Refining a minibinder against a Bizionia thioredoxin family protein

The surface this binder covers, on a thioredoxin family protein from Bizionia, combines several helices and loops with the C-terminal tail. The binder has 68 residues and three helices. All structures and binding effects here come from computation, and none has been measured.

Target: MNFKFIFSALLCFSALFSCKTADAQSIKEVTDNQVAECTSCDLIGEISRAQLVDNPIFNEWFSESYENYELHSDAMKTLNDVSTENLSFKIILGTWCSDSHRDVPRFVKILDFLNIDDKSIEYYALDAEKMSPEKIEETYSVIQVPTFIVYKKDVELNRIVEMSIRTLEEDLAIILTTNDYKNVYAD

Starting binder, the first lead: QIRLDDEQMEIVGAAVRAIDRFVSRYERTGRKSPGKPLYDRLPRLKYQLKQILLENSPDRRTFKALLE

Folding the sequences together gives this model.
């Protein structure tokens, strides 16, 4: 029984007054510790960016990767010259997956830099067996997480699967400007 | 850049597969001690080794074969 008042990262027990204390209470989540202990908290199914950013358990890795990522200058220059009209994206991830912890926030940062409308981005979470109740992995032929699927006018152009060949933004630039991209599993 | 000969590629591929089996099992079984100290470090190593394999593979077929 761990008393981690600092971390039970708590979700506010708002009903209260006292500045700090009043709220520590609404966090029950359980615990920080706790990140490793909260394995049943993993997200599954269609999710939102807010669920990753507003929940302290997930935001810990999300904000760290997002804030620390340095965008590749030449790739972003290329991407800024590409029209973003009719682009849309599916981000398939695992909240348990260290590769997703690294690359999902990085990809989101790239899209933020390009001013991609939030409604053009869908997020889906798979369980640790890479499955979902809605069969997302079958519907979109997802074999690894993270997977970033890139669409133009609702037609899939290409996808980055598990890890990029170069940086994520360099790979995205190749997807959007050529017909030559092959992810690490394509042959 | 690290260059590997064919035998070194096979050894590194075997290491990646072994780490992947550990990481996948740990993730599927609830991520509980005592495996946590390894789990905190091994995924980064796996990623770095996969990048080395990718850089040294002549094509994607070779890269994928090392991971299967």
């Amino acid at each position: 029984m761990n008393f981690k008042f600092i971390f039970s990262a708590l979700l506010c027990f708002s009903a209260l007054f006292s500045c700090k204390t009043a709220d520590a209470q609404s966090i029950k989540e359980v615990t920080d510790n706790q990140v490793a202990e909260c394995t049943s908290c993993d997200l599954i199914g269609e999710i939102s960016r807010a669920q990753l950013v507003d929940n302290p358990i997930f935001n810990e890795w999300f904000s760290e990767s997002y804030e620390n990522y340095e965008l590749h200058s030449d790739a972003m220059k290329t991407l800024n010259d590409v029209s973003t009209e009719n682009l849309s994206f599916k981000i398939i991830l695992g909240t348990w997956c260290s590769d997703s912890h690294r690359d999902v926030p990085r990809f989101v940062k790239i899209l933020d830099f390009l001013n991609i409308d939030d409604k053009s981005i869908e997020y889906y979470a798979l369980d640790a067996e890479k499955m979902s109740p809605e069969k997302i992995e079958e519907t979109y032929s997802v074999i690894q997480v993270p997977t970033f699927i890139v669409y133009k006018k609702d037609v899939e152009l290409n996808r980055i699967v598990e890890m990029s060949i170069r940086t994520l933004e360099e790979d995205l630039a190749i997807i959007l400007t050529t017909n030559d991209y092959k992810n690490v599993y394509a042959d | 850049q690290i260059r590997l000969d064919d035998e070194q590629m096979e050894i590194v591929g075997a290491a990646v597969r072994a780490i992947d089996r550990f990481v996948s099992r740990y993730e599927r079984t609830g991520r509980k001690s005592p495996g946590k100290p390894l789990y905190d470090r091994l995924p980064r190593l796996k990623y770095q080794l996969k990048q080395i394999l990718l850089e040294n593979s002549p094509d994607r077929r070779t890269f994928k074969a090392l991971l299967e």

Each mutant is built from the current lead and compared with it. Substitutions are always in the binder, and the residues they contact are the target's.

1. Q: Binder Arg60, in helix 3, hydrogen-bonds to the backbone of target Lys182 and Asn183 and packs against Val184 and Ala186. What does R60H do? A: Predicted affinity falls sharply. No reliable complex emerges, so contacts cannot explain why histidine fares poorly in this background.

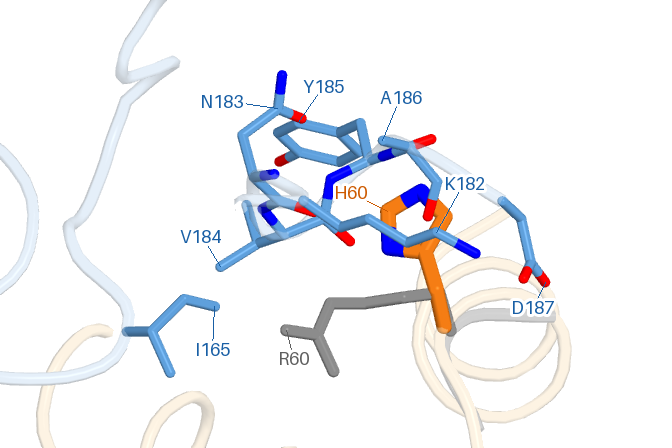
R60H near target Lys182 to Asp187, with the old side chain gray, the new one orange and target residues blue. Each close-up shows one of several predicted models, with close polar atoms joined by dashes; some don't hold up in repeat predictions, and the text doesn't count them.

2. Q: Binder Phe63, also in helix 3, rests on target Val184. How does F63N fare? A: It is predicted to be strongly deleterious, and its placement is uncertain. A small polar amide probably covers valine poorly.

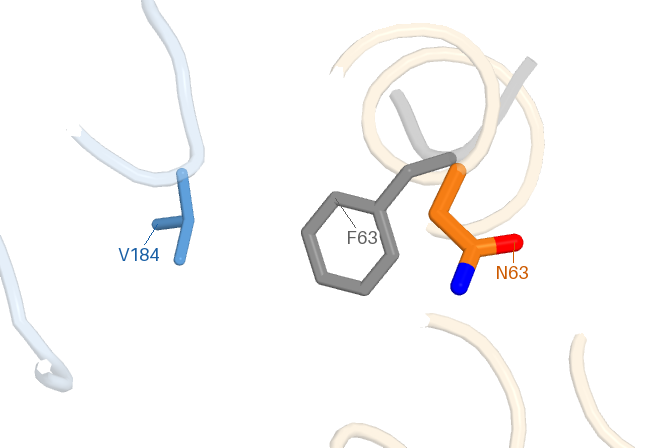
F63N beside target Val184.

3. Q: In helix 2, Lys50 forms a salt bridge with target Glu162 and lies against Met163. What follows from K50R? A: Predicted affinity is much lower, without a dependable pose. The charge is retained, so arginine's bulkier tip may not fit.

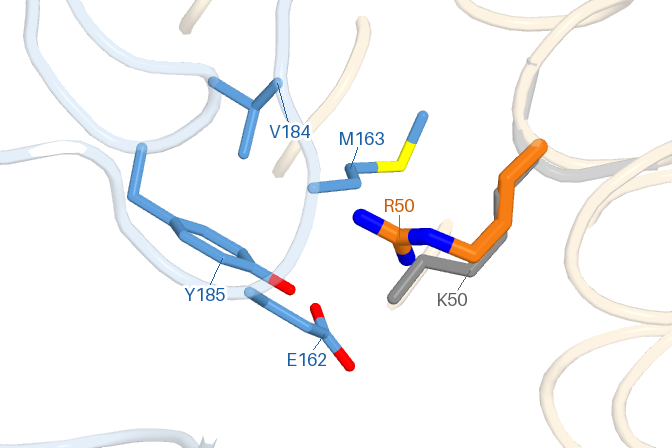
K50R near target Glu162 and Met163.

4. Q: In helix 3, Lys64 packs against target Tyr185 and hydrogen-bonds to its backbone. What about K64R? A: This is predicted to be beneficial and becomes the current lead. The binder shifts, and Arg64 keeps both interactions while adding a backbone hydrogen bond to Val184 and a salt bridge with Asp187. Its guanidinium group can engage several oxygens at once, which likely suits the tail.

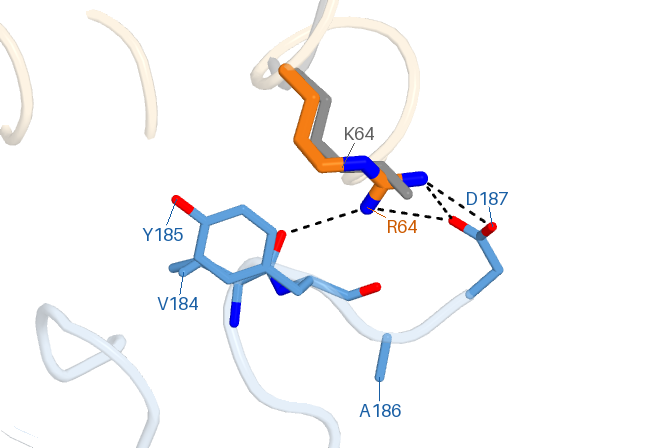
K64R with target Val184 to Asp187.

5. Q: Binder Ala18 grazes target Phe13 and Phe17, Gln51 grazes Met163, and Arg60 bonds to the tail's backbone. How do A18D, Q51R and R60K fare together? A: Predicted affinity falls. Arg51 gains backbone hydrogen bonds to Ser164 and Ile165, but Lys60 makes none, and the shifted binder loses Glu27's bonds to target Ser98. The losses may outweigh the gain.

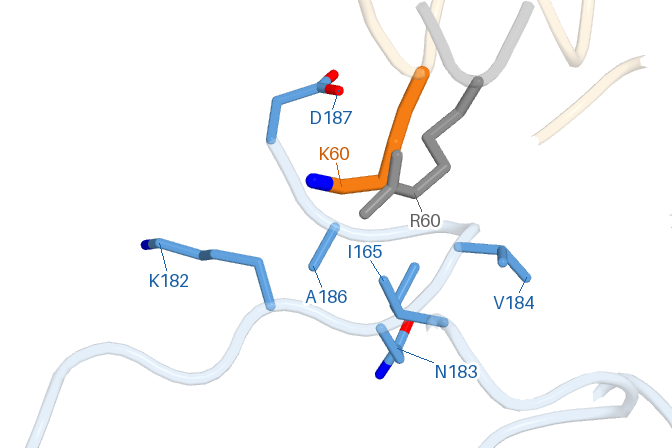
R60K near target Ile165, Lys182, Asn183 and Val184.

6. Q: Binder Gln8 and Phe22 touch target Phe3 and Phe17 respectively, Thr29 has no stable partner, and Arg61 brushes Asp187. What do Q8E, F22Y, T29S and R61K do? A: The set is computed to be highly unfavorable. Both phenylalanine contacts vanish, and the binder moves, breaking Tyr39's hydrogen bond to the target Trp96 backbone. No single substitution can be blamed.

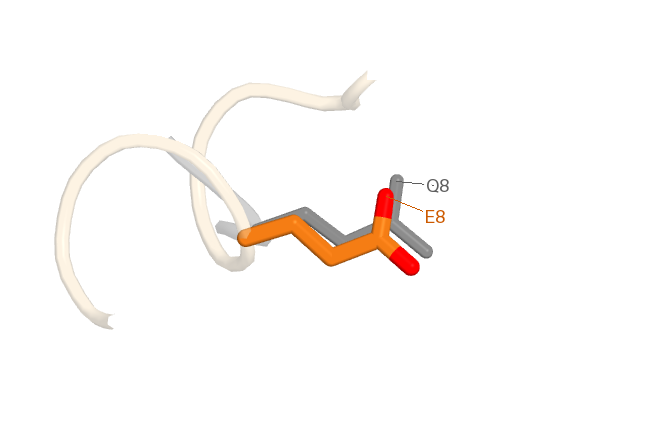
Q8E, with no target residue near enough to draw.

7. Q: Binder Ile2 and Gly30 lack stable partners, Phe22 meets target Phe17, and Pro34 skims Asp23. What results from I2K, F22L, G30L and P34A? A: Predicted affinity drops steeply, and no trustworthy pose forms. Replacing both glycine and proline might disturb the binder's loop, though this is untested.

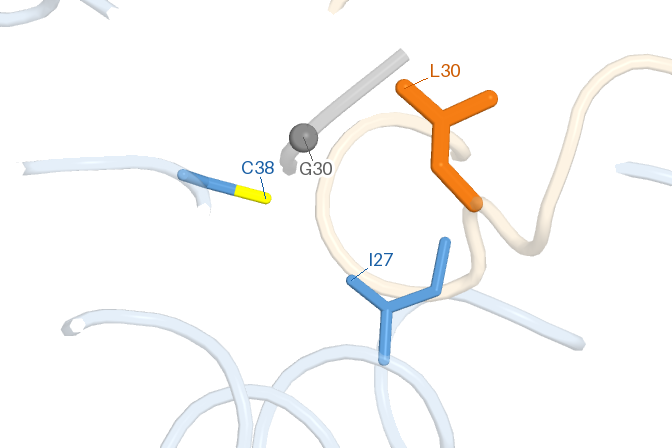
G30L near target Ile27 and Cys38.

8. Q: Ile19, in helix 1, leans on target Phe13. What is the effect of I19Y? A: It is predicted to be severely deleterious, with no reliable binding arrangement. The larger ring may crowd this contact or the binder's own helices.

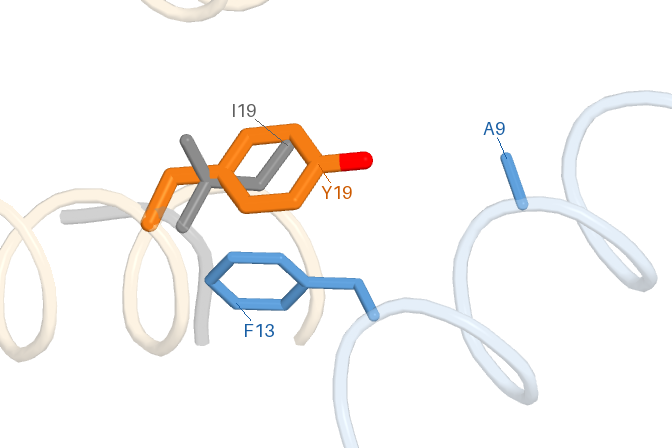
I19Y near target Ala9 and Phe13.

9. Q: In helix 1, Ala15 touches target Leu10, while Arg21 and Thr29 have no lasting contact. How do A15I, R21I and T29I perform? A: Predicted affinity is far lower. The binder shifts and no new isoleucine engages the target, so the added hydrophobic bulk seems to buy no packing.

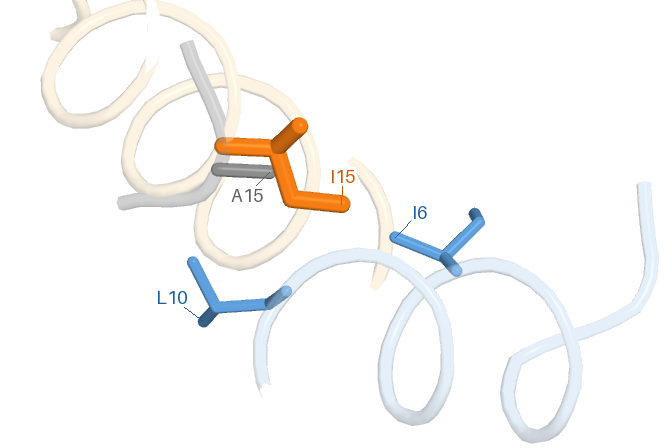
A15I near target Ile6 and Leu10.

10. Q: Binder Thr29 has no partner, Lys46 pairs with target Asp99, and Arg60 holds the tail. What comes of T29S, K46R and R60H? A: Predicted affinity rises, making this the current lead. Ser29 brushes Thr39, and Arg46 keeps the salt bridge while adding a hydrogen bond to Ser98. His60 packs on Ile165, Lys182 and Val184 and bonds to the backbone of Asn183 and Ala186. R60H alone was costly earlier, so its effect apparently depends on the surrounding sequence, which now includes Arg64.

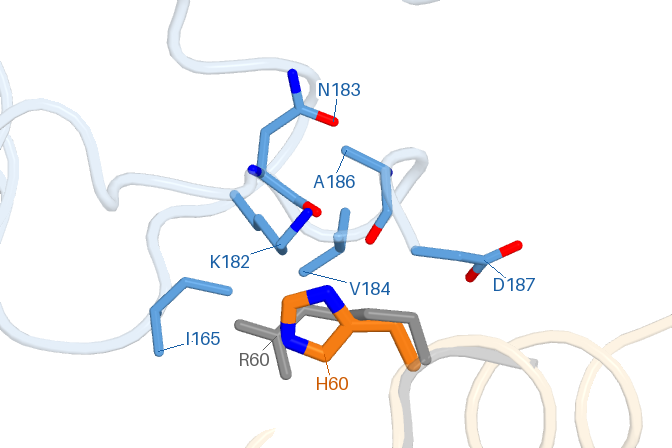
R60H with target Ile165, Asn183, Val184 and Ala186.

11. Q: The binder's loop residue Gly30 lightly touches target Glu37, Cys38 and Thr39. What does G30I do? A: It is computed to be unfavorable. Ile30 finds no partner, and binder Glu27 loses its hold on target Trp96 and Ser98. The loop may need glycine's flexibility.

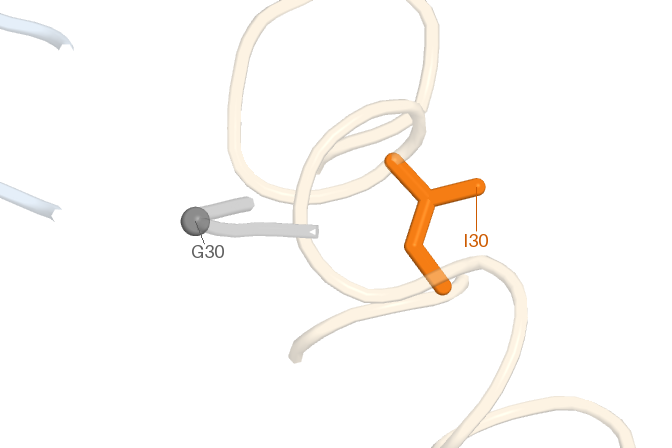
G30I, with no target residue within drawing range.

12. Q: Binder Lys32 grazes target Val30 and Val35, Lys36 rests on Val35, and His60 bonds to the tail. How do K32Y, K36F and H60I fare? A: Predicted affinity is lower. Tyr32 only skims Trp96 and Ser98, and Phe36 loses contact. Ile60 still packs, but its side chain cannot hydrogen-bond. This may contribute, as may binder Tyr39 trading its bond to target Trp96 for one to His101.

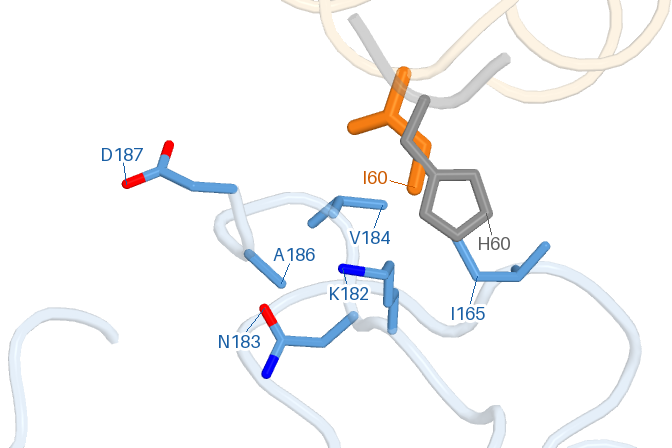
H60I near target Ile165, Lys182 and Val184.

13. Q: Binder Glu7 and Tyr26 have no stable partners, Pro34 touches target Ala22 and Ser26, and Arg46 binds Ser98 and Asp99. What about E7A, Y26F, P34Q and R46F? A: They are predicted to be strongly deleterious. None of the new residues holds the target, and binder Tyr39 releases Trp96. Phenylalanine cannot replace arginine's polar bonds, a plausible part of the cost.

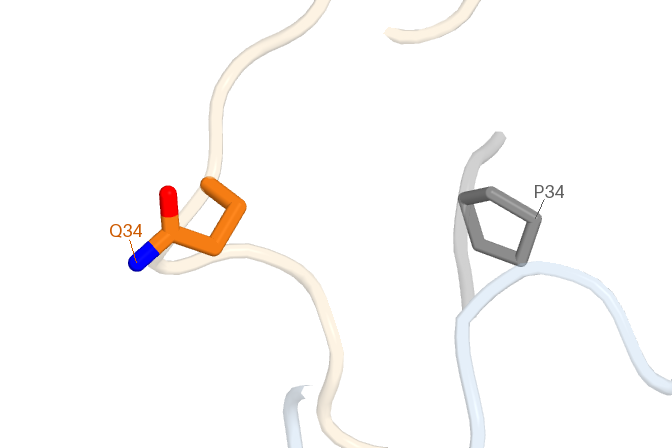
P34Q, with no target residue close enough to show.

14. Q: Binder Glu7 and Ala18 lack steady contacts, Lys32 brushes target Val30 and Val35, and Pro43 sits against Ser98. What do E7L, A18Y, K32Y and P43S change? A: The combination is predicted to be neutral, and the current lead stays. Binder Ser43 and Tyr39 gain hydrogen bonds to target Ser98, while Glu27 loses one and Arg31 leaves target Asp42 and Trp96. These changes may cancel.

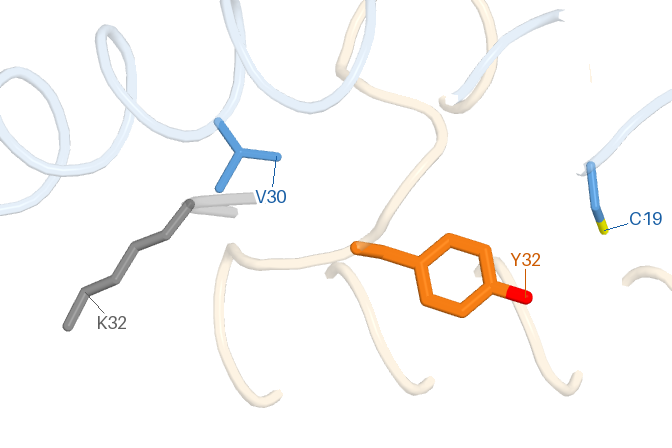
K32Y near target Cys19 and Val30.

15. Q: Glu7, in helix 1, makes no lasting target contact. How does E7D compare? A: Predicted affinity is essentially unchanged, so the current lead stands. The pose moves, but Asp7 keeps the charge and likewise has no partner.

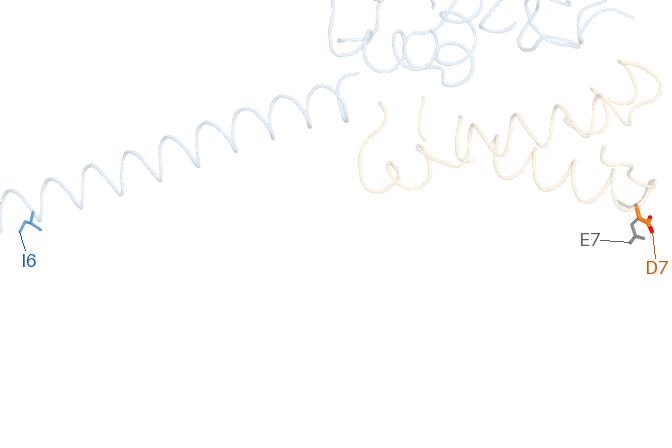
E7D near target Ile6.

16. Q: Binder Glu27 contacts target Trp96 and Ser98, Arg28 pairs with Glu129, and Arg64 pairs with Asp187. What follows from E27Q, R28L and R64Q? A: Predicted affinity falls heavily, with no credible pose. Removing three charges, two of them in salt bridges, probably weakens separate anchors at once.

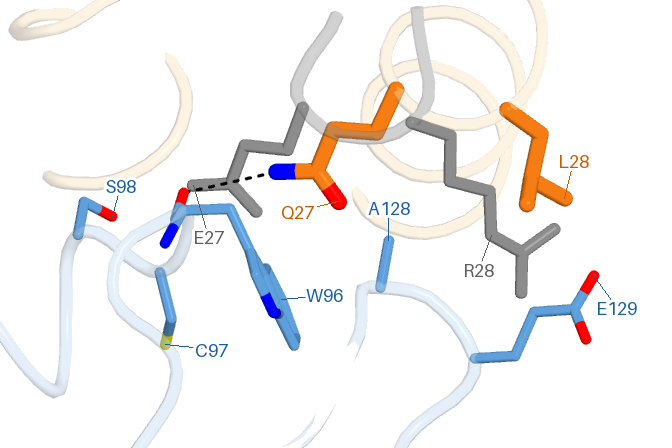
E27Q and R28L near target Trp96, Ser98 and Glu129.

17. Q: Binder Asp40 and Ser57 have no partners, Pro43 meets target Ser98, and Arg61 pairs with Asp187. How do D40R, P43A, S57A and R61K fare? A: They are computed to be favorable and give the new current lead. Arg40 forms a salt bridge with target Glu64, and binder Tyr39 adds a backbone bond to Ser98. Ala43 and Lys61 only graze their partners, and binder Arg31 leaves Asp42 and Trp96. Reversing a charge near Glu64 plausibly helps, but is not tested alone.

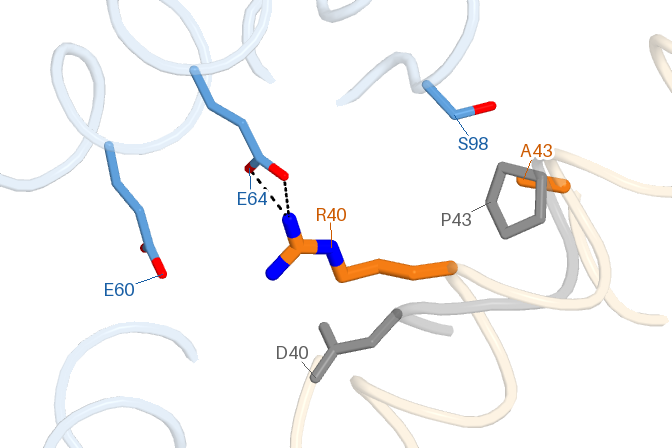
P43A and D40R with target Glu60, Glu64 and Ser98.

18. Q: Binder Glu27 bonds to target Ser98, Lys32 skims Val35 and Trp96, and Tyr47 lies against Arg102 and Met163. What do E27Y, K32R and Y47F do? A: Predicted affinity is much lower. Phe47 keeps its packing and Tyr27 touches Trp96, but binder positions 27, 39 and 46 all lose hydrogen bonds to Ser98. That collapse is a likely cause.

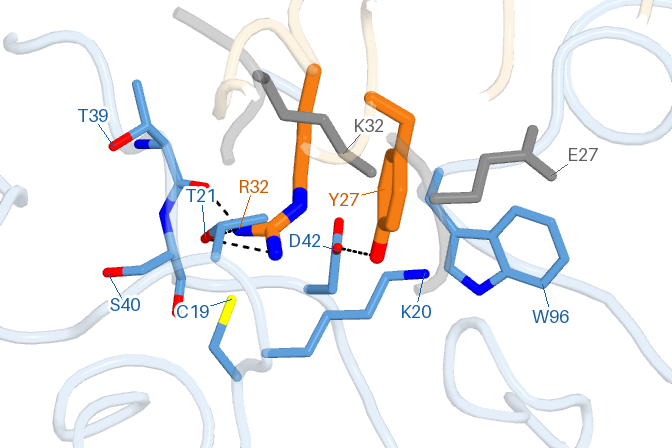
K32R and E27Y near target Thr39, Asp42 and Trp96.

The best design is mutant 17, carrying T29S, D40R, P43A, K46R, S57A, R60H, R61K and K64R. Its modelled interface is confident, and its predicted affinity is far higher than at the start.

Final binder: QIRLDDEQMEIVGAAVRAIDRFVSRYERSGRKSPGKPLYRRLARLRYQLKQILLENAPDHKTFRALLE

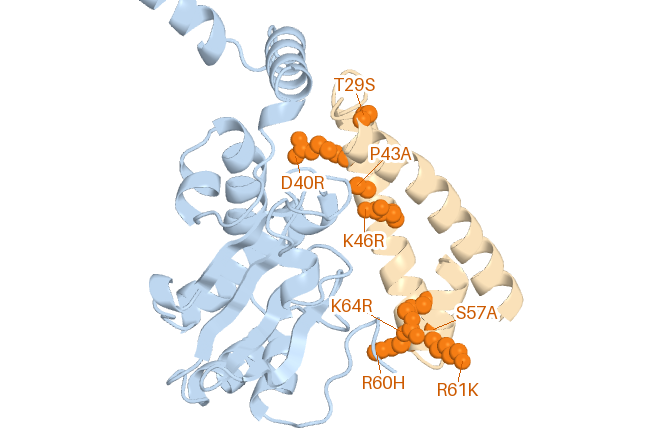
The final complex, with the target pale blue, the binder pale orange and substituted side chains as orange spheres.

The predictions favor hydrogen-bonding side chains around target Trp96 and Ser98, supplied by binder Glu27, Tyr39 and Arg46. They favor positive residues facing the target's acids: Arg28 at Glu129, Arg40 at Glu64, Arg46 at Asp99, Lys50 at Glu162 and Arg64 at Asp187. Binder Tyr47, Leu54 and Phe63 provide nonpolar cover for target Met163, Ile165 and Val184, while position 60 appears to need a residue that both packs and bonds to the tail's backbone, depending on context.

They disfavor arginine at binder position 50, asparagine at 63, tyrosine at 19 and isoleucine at 30. Evidence from combined substitutions, which is less direct, also argues against stripping charges from the anchors or breaking Tyr39's bond to target Trp96.